A glutamine, its amide able both to give and to accept hydrogen bonds, sits among lysines on a helix of the target, acylphosphatase from Aspergillus. That helix, a neighbouring strand and nearby loops form the site considered here, and the binder is a 126-residue nanobody. Every structure and binding effect described is a computational prediction, not a measurement.

Target sequence: MSAQRIAYKVHGTVQGVGYRDYTQRRAAEFGLKGWVKNTSDGLVEGEAQGDQNSVQKLIQELGKGPRLAHVTKLQKKDITPEEGENHYAVRQTSDSVVSFD

Starting nanobody: EVQLLESGGGEVQPGGSLRLSCAASGFTVSDYYMSWYRQAPGKQREWVSTIFWLGSTKYAESVKGRFTISRDNAKNTLYLQMSSLRAEDTAVYYCAATGYPGSGNEWTYDPGNAYWGQGTLVTVKP

The two are predicted to dock like this:
């Protein structure tokens, strides 16, 4: 049994609407590790790791977003799992480090 | 070939109800984010509701409590149950399937690249 890890980027009306807190709460509920942040260019991005079913639940929640969010595009890809994480963190806003080019 | 065929539109009195259907072919509705949009004459197309692949739902504030999105996976059909209809609900209603590109190392969901039906007209009389 191996963990699945994803990177993701969320487009739309996703900053200033409680999106990071929403994502952290759902990730913790599903037992996932990783991180979420706002990007300088107005998006949300992050990583999540856990069992495949829990990761799929988070992907659905990322597309849904909190009440005031409006998601217009969701990108995700599998990435190499990491060890040593013990929670799902909210990070400070910074330049994007997740690419889908 | 992907097709989305809406039906169930018509004229209704204020306070009335209608159920819209969207029959899908060429893909499985439960694998995608399925949505309803509407466009009133002279207005931009607006989002109404989405049902996500695991069955959770989201609604525009203007329809919350009055409209219910659902699907029947056996019939590969999306529904919109509309109740307490108002004159401002008059519009052409479109269903849309937003691609869920499947598994793999890279996947993009982009509602701007959705498949669209031809629409079904709902008229709520004055």
């Amino acid at each position: 049994m191996s963990a699945q890890r994803i990177a993701y980027k969320v487009h739309g009306t996703v900053q200033g609407v409680g999106y990071r807190d929403y994502t952290q709460r759902r990730a913790a509920e599903f037992g996932l590790k990783g991180w979420v942040k706002n990007t300088s260019d107005g998006l949300v991005e992050g990583e999540a790791q856990g069992d495949q079913n829990s990761v799929q639940k988070l992907i659905q929640e990322l597309g849904k977003g909190p009440r005031l969010a409006h998601v217009t595009k969701l990108q995700k890809k599998d990435i190499t799992p990491e060890e040593g994480e013990n929670h799902y963190a909210v990070r400070q806003t910074s330049d994007s480090v997740v690419s889908f080019d | 070939e992907v097709q989305l065929l809406e039906s169930g539109g018509g004229e209704v009195q204020p306070g009335g109800s209608l159920r819209l259907s969207c029959a899908a072919s060429g893909f499985t509705v439960s694998d995608y984010y399925m949505s309803w949009y509407r466009q009133a004459p002279g207005k931009q197309r607006e989002w109404v509701s989405t049902i996500f692949w695991l069955g959770s739902t989201k609604y525009a504030e203007s329809v919350k409590g009055r409209f219910t999105i659902s699907r029947d996976n056996a019939k590969n059909t999306l529904y919109l149950q509309m109740s307490s209809l108002r004159a401002e609900d008059t519009a052409v209603y479109y269903c849309a399937a937003t691609g869920y590109p499947g598994s793999g190392n890279e996947w993009t969901y982009d509602p701007g690249n959705a498949y669209w039906g031809q629409g079904t007209l709902v008229t709520v009389k004055p």

Numbering is sequential along each chain and follows no antibody scheme. Each design is made from, and compared with, the best so far, called the parent.

Design 1 carries p.Pro111Arg in CDR3, and the predicted effect is neutral. A rigid ring gives way to a long cationic side chain, but neither the starting nanobody nor the variant settles reliably on the target, so there are no contacts to compare. The parent is unchanged.

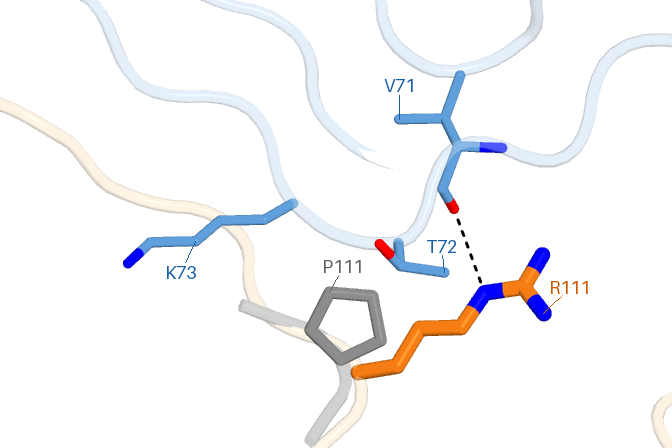
Close-up of p.Pro111Arg, with the old side chain gray, the new one orange, and target Val71, Thr72 and Lys73 blue. Throughout, dashed lines are the polar contacts of just the one model drawn; the text goes by what most predictions agree on, which may be fewer bonds.

Design 2, p.Trp107Asp, has a negative predicted effect. This CDR3 position trades a broad aromatic surface for a small carboxylate. Losing that surface may matter, but with both versions placed uncertainly, the cause stays open.

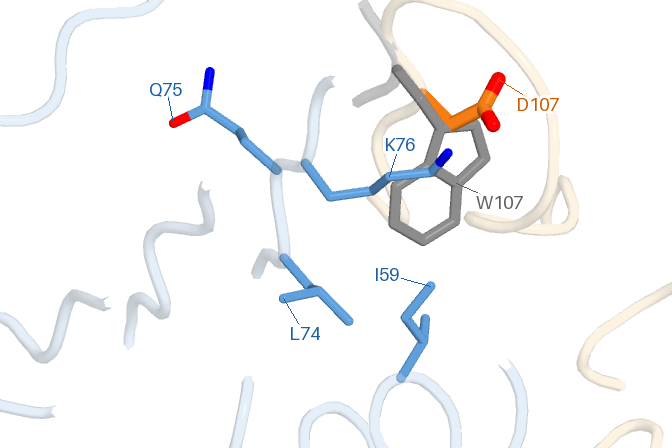
The p.Trp107Asp mutation beside target Ile59, Leu74, Gln75 and Lys76.

Design 3 combines p.Phe52Tyr/p.Trp107Tyr/p.Pro111Arg, and the prediction is negative. CDR2 gains a hydroxyl, while CDR3 receives a smaller aromatic ring and an arginine. No dependable binding arrangement emerges, and the loss cannot be assigned to any one mutation.

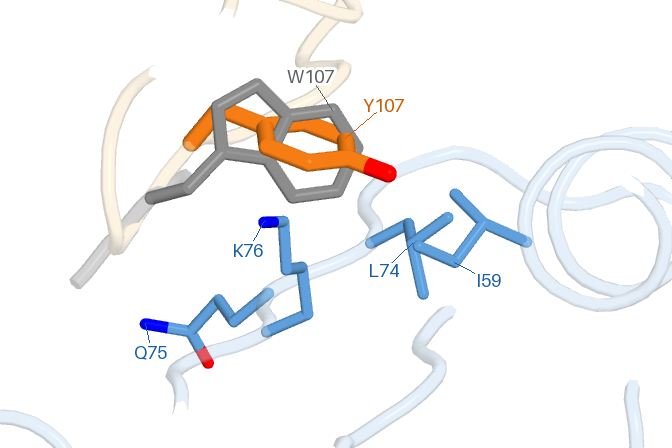
The p.Trp107Tyr mutation of design 3 with target Ile59, Leu74, Gln75 and Lys76.

For design 4, p.Phe52Asp, the computed effect is negative. A hydrophobic ring in CDR2 becomes a charged group that is costly to bury. Whether burial is the problem is unclear, since neither model gives trustworthy contacts.

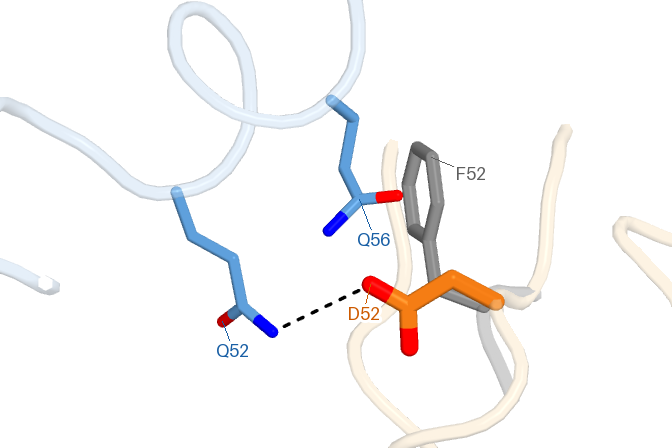
The p.Phe52Asp mutation near target Gln52 and Gln56, with the old binder laid onto the new pose.

Design 5 makes p.Trp107Tyr alone, with essentially no predicted effect. Set beside the aspartate result, this suggests that another aromatic residue is easier to accommodate here than a small acid. The nanobody's placement remains unresolved, and the tryptophan stays.

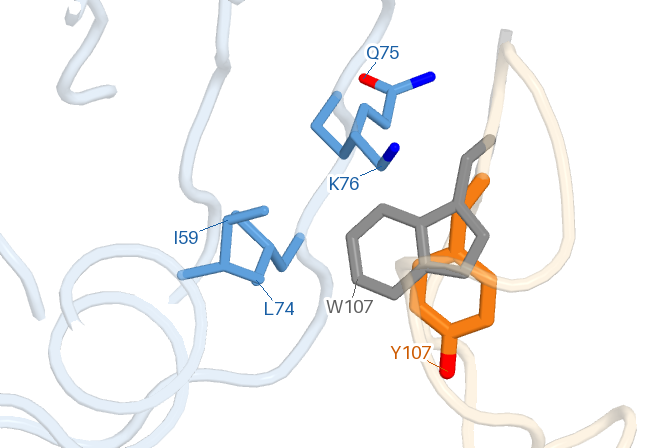
The p.Trp107Tyr mutation shown with target Ile59, Leu74, Gln75 and Lys76.

Design 6 introduces p.Tyr109Pro, and its predicted effect is negative. Proline removes both an aromatic ring and a backbone NH from CDR3, and it restricts the loop's shape. Any of these could contribute, but there is no reliable interface against which to judge them.

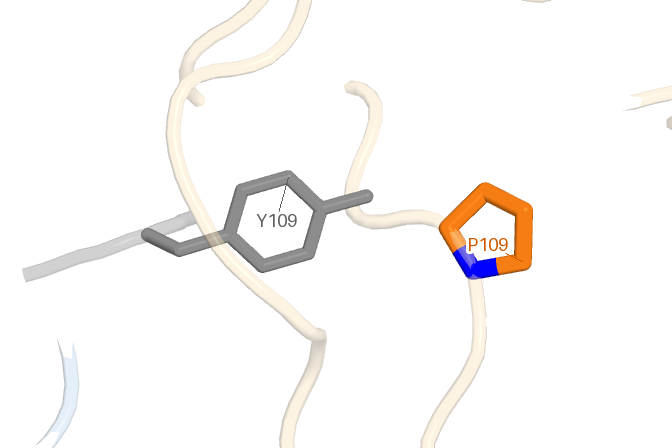
The p.Tyr109Pro mutation, with the old binder laid onto the new pose and no target residue close enough to draw.

Design 7 combines p.Phe52Tyr/p.Ser56Ala/p.Tyr100Trp, and the predicted effect is positive. The nanobody now takes up a defined position, with CDR2 against the helix. Its Tyr52 rests on target Gln60, Gly63 and Lys64, and its Ala56 also meets Gln60. Glycine has no side chain, so Gly63 plausibly leaves room for a ring to lie close to the helix. Trp100 in CDR3 makes no consistent target contact. The mutations arrive together, so none earns the credit alone, and all pass into the new parent.

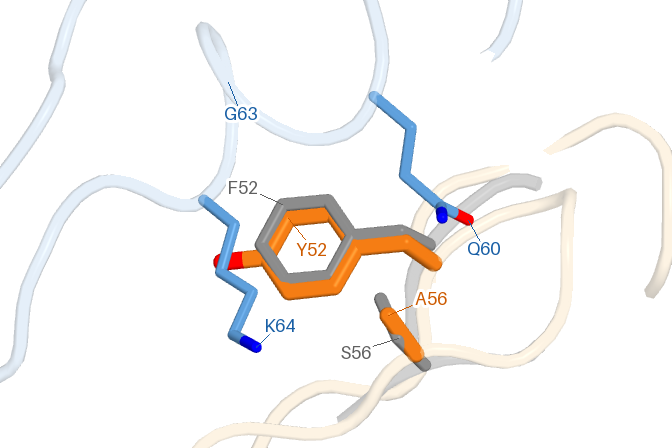
The p.Phe52Tyr/p.Ser56Ala mutations with target Gln60, Gly63 and Lys64.

Design 8, p.Trp53Glu, gives a strongly negative prediction. In the parent, this CDR2 tryptophan lies against target Ile59 and Gln60; with glutamate, the nanobody no longer has a convincing placement. A carboxylate is probably a poor substitute for an indole over the nonpolar isoleucine, even on a helix bearing lysines.

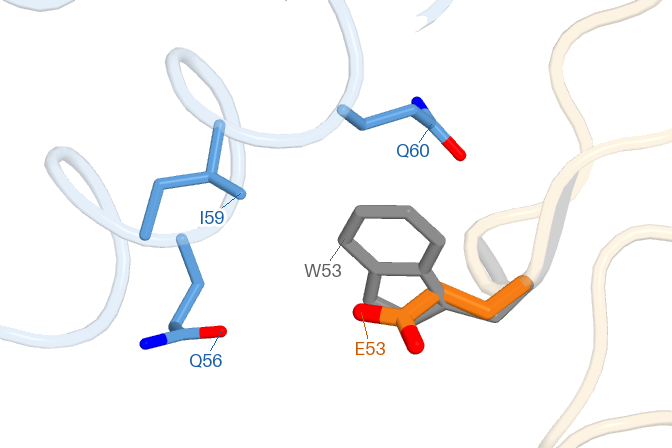
The p.Trp53Glu variant laid onto the earlier design's pose, with target Gln56, Ile59 and Gln60.

With p.Tyr52Leu, design 9 has a large negative predicted effect. The parent's Tyr52 spans target Gln60, Gly63 and Lys64, whereas the leucine variant cannot be positioned with confidence. Hydrophobicity alone seems insufficient, and a branched side chain may fit this stretch of helix less well than a flat ring.

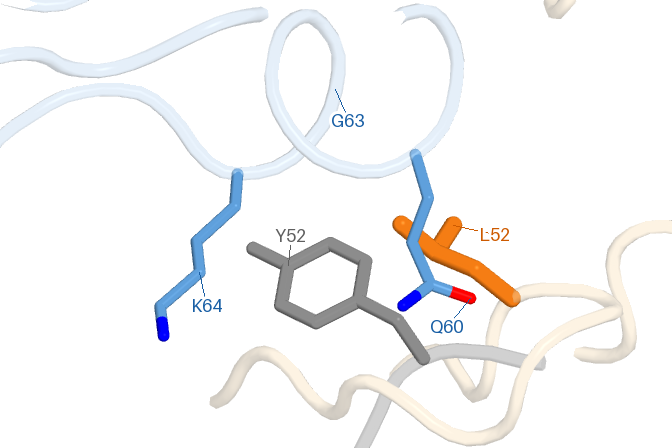
The p.Tyr52Leu mutation beside target Gln60, Gly63 and Lys64.

Design 10 applies p.Pro111Arg to the current parent, and the computed effect is neutral. Proline has no lasting target contact here. Arginine leans on target Thr72 and forms a backbone-to-backbone hydrogen bond with it, while the binder's framework Glu61 loses its packing against target Arg67. Gain and loss may offset each other, and the mutation is not kept.

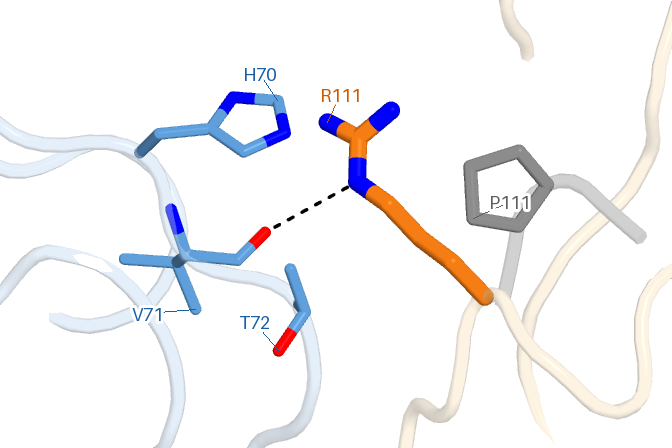
The p.Pro111Arg mutation with target His70, Val71 and Thr72.

Design 11 carries p.Gly102Lys, with a positive predicted effect. Neither glycine nor lysine steadily touches the target at this CDR3 position, so the changes lie elsewhere. Binder Trp100 now packs against target Ile59, Leu74 and Lys76, bridging helix and strand. Meanwhile binder Lys58 and Glu61 stop packing against target Arg67, and binder Trp107 leaves target Leu74. Replacing a flexible glycine may favor a loop shape that presents Trp100 to this largely nonpolar patch. This design becomes the parent.

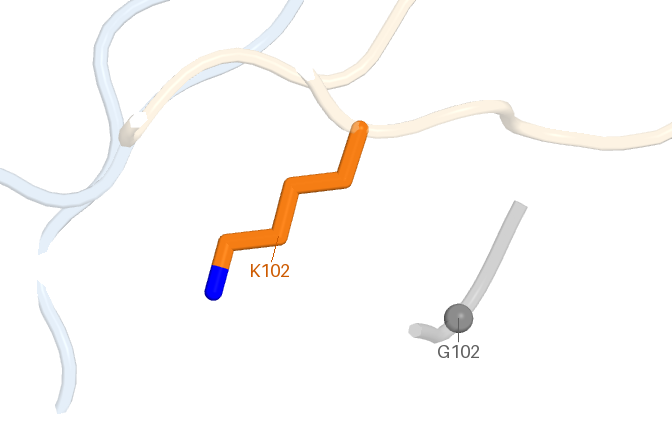
The p.Gly102Lys mutation, with the old binder laid onto the new pose and no target residue near enough to show.

Design 12 joins p.Leu54Gly/p.Trp107Tyr/p.Pro111Arg, and the predicted effect is strongly negative. In CDR2, Leu54 had covered target Lys57 and Gln60 and made a backbone hydrogen bond to Gln60. Glycine only grazes that glutamine, and binder Tyr52 loses its packing there too. In CDR3, Tyr107 keeps the backbone bond and packing with target Lys76 but lacks the tryptophan's reach to Lys77 and Asp78. Arg111 bonds to target Val71 and Thr72, and binder Lys58 regains target Arg67. The lost packing probably outweighs these gains, though the roles of positions 54 and 107 cannot be separated.

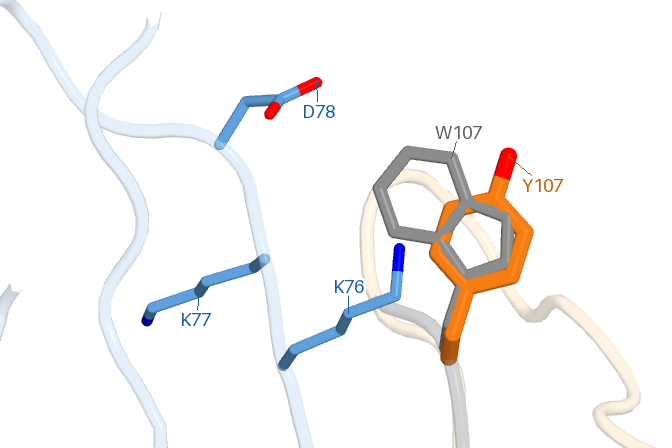
The p.Trp107Tyr mutation of design 12 with target Lys76, Lys77 and Asp78.

For design 13, p.Tyr33Ile/p.Trp107Asn/p.Tyr109Glu, the prediction is sharply negative. The parent's Trp107 and Tyr109 pair their backbones with target Lys76 and Leu74, respectively, and pack along that strand, while Tyr33 in CDR1 only brushes the site. The variant has no well-defined position. Asparagine and glutamate could in principle make the same backbone bonds, which hints that the aromatic side chains support the pairing, although the CDR1 mutation may also contribute.

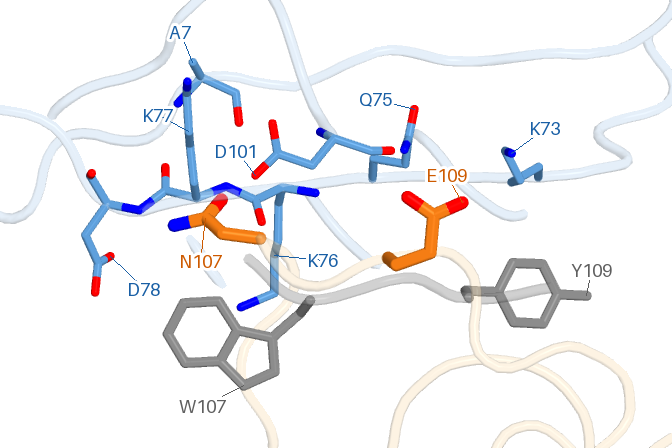
The p.Trp107Asn/p.Tyr109Glu mutations laid onto the earlier design's pose, with target residues including Lys73, Gln75, Lys76, Lys77 and Asp78.

Design 14 makes p.Ala56Lys, and the predicted effect is negative. Alanine simply touches target Gln60. Lysine keeps that contact and adds a backbone hydrogen bond to it, packing against target Lys64 and a salt bridge with target Glu61. These contacts do not explain the result. Confining a long charged side chain beside a target lysine may carry a cost, and Ala56 is retained.

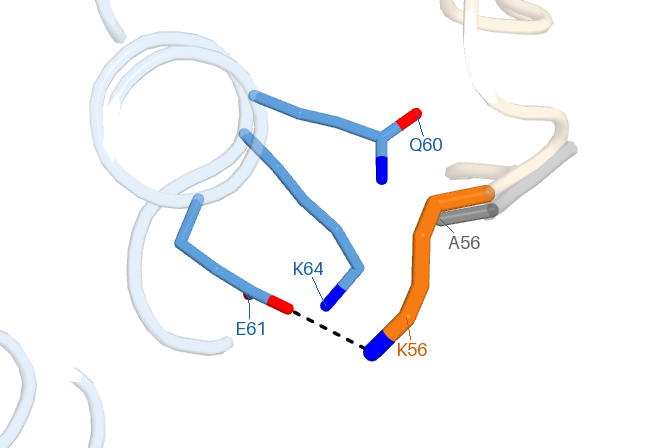
The p.Ala56Lys mutation among target Gln60, Glu61 and Lys64.

Design 15, p.Tyr52Glu/p.Trp107Lys/p.Tyr109Trp, has a strongly negative computed effect. It replaces the ring over target Gly63 along with the residues paired to target Lys76 and Leu74, and the modelled complex becomes unreliable. Lysine at binder position 107 may be repelled by the lysine-rich strand. Still, losing Tyr52 was already damaging by itself in design 9, so the bulkier ring at position 109 cannot be judged from this combination.

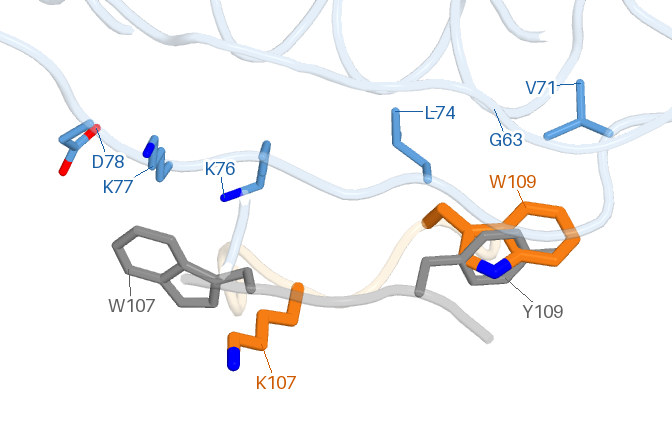
The p.Trp107Lys/p.Tyr109Trp mutations with target Gly63, Val71, Leu74, Lys76, Lys77 and Asp78.

Design 16 places p.Pro111Arg in the parent carrying Lys102, and the predicted effect is strongly positive. Where proline only skims target Thr72, arginine packs against it, pairs with its backbone and hydrogen bonds to the backbone of target Val71. Binder Tyr109 gains contact with target Lys73, as does binder Lys58 with target Arg67. Unlike proline, arginine has a backbone NH, which may help extend the pairing along the strand. The same mutation was neutral in design 10, which differs only in having Gly102, so its benefit appears to depend on how the rest of CDR3 is arranged. Arg111 is carried forward.

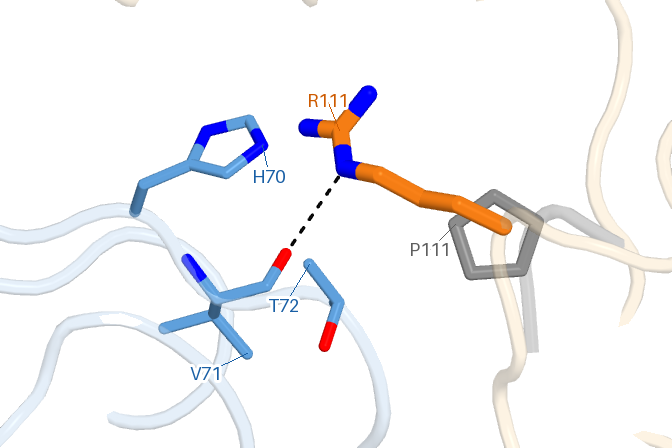
The p.Pro111Arg mutation beside target His70, Val71 and Thr72.

Design 17 introduces p.Asn105Arg, with a large negative predicted effect. The CDR3 asparagine hydrogen bonds to the backbone of target Asp78, and arginine still bonds there through its own backbone. Elsewhere, binder Trp100 loses target Leu74 and Lys76, binder Trp53 loses target Gln56, and binder Trp107 picks up Leu74. This partly reverses the shift seen in design 11, suggesting that the longer, charged side chain disturbs the loop shape that seats Trp100.

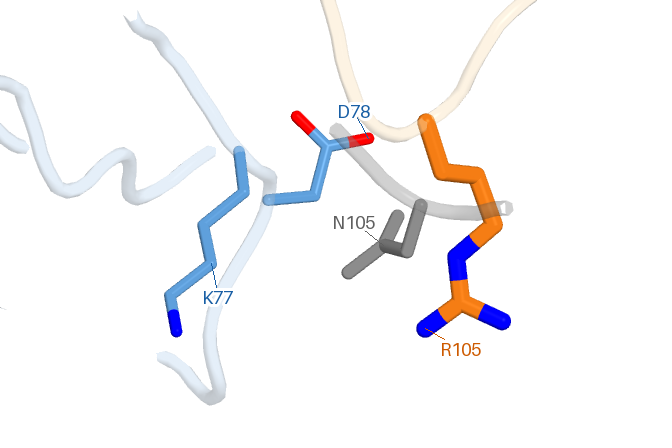
The p.Asn105Arg mutation near target Lys77 and Asp78.

For design 18, p.Trp100Asp, the predicted effect is strongly negative. The parent's indole lies across target Ile59, Leu74 and Lys76, while the aspartate variant finds no dependable position. A short acid presumably cannot cover the isoleucine and leucine, and any attraction to the lysine seems too little to compensate.

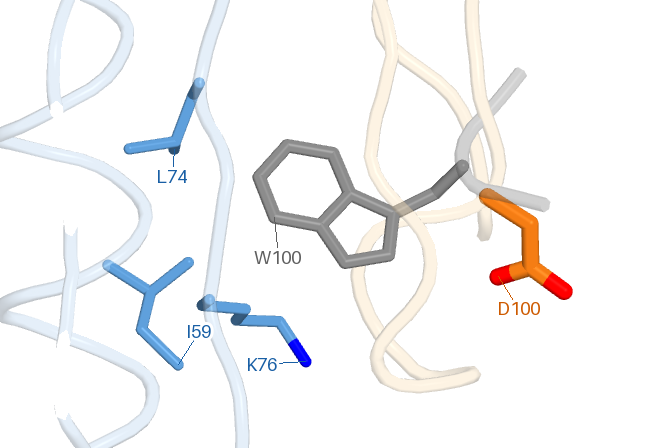
The p.Trp100Asp mutation with target Ile59, Leu74 and Lys76.

The best design overall is design 16, which carries p.Phe52Tyr/p.Ser56Ala/p.Tyr100Trp/p.Gly102Lys/p.Pro111Arg. Relative to the start, its predicted effect is strongly positive, and its interface is modelled with moderate confidence.

Final sequence: EVQLLESGGGEVQPGGSLRLSCAASGFTVSDYYMSWYRQAPGKQREWVSTIYWLGATKYAESVKGRFTISRDNAKNTLYLQMSSLRAEDTAVYYCAATGWPKSGNEWTYDRGNAYWGQGTLVTVKP

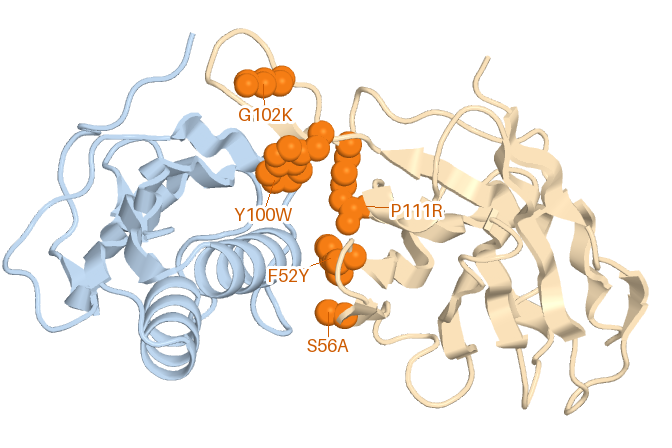
The whole final complex, with the target pale blue, the binder pale orange and the side chains that differ from the start as orange spheres.

The predictions favor a binder that holds the target's helix and strand together. On the helix, CDR2 surrounds target Gln60, with an aromatic Tyr52 over Gly63, bulky Trp53 and Leu54 alongside, and a small Ala56. At the adjoining loop, binder Lys58 hydrogen bonds to the target backbone, and binder Glu61 forms a salt bridge with target Arg67, though neither position is tested by mutation.

Along the strand, the models favor backbone pairing of binder Trp107, Tyr109 and Arg111 with target Lys76, Leu74 and Thr72, supported by side-chain packing. Between helix and strand, they favor a large aromatic residue at binder position 100 over target Ile59 and Leu74, apparently helped into place by Lys102 and Asn105. They disfavor acids in place of the interface aromatics, despite the target's many lysines, as well as leucine at 52, long cationic side chains at 56 or 105, and proline within the pairing segment once CDR3 is seated.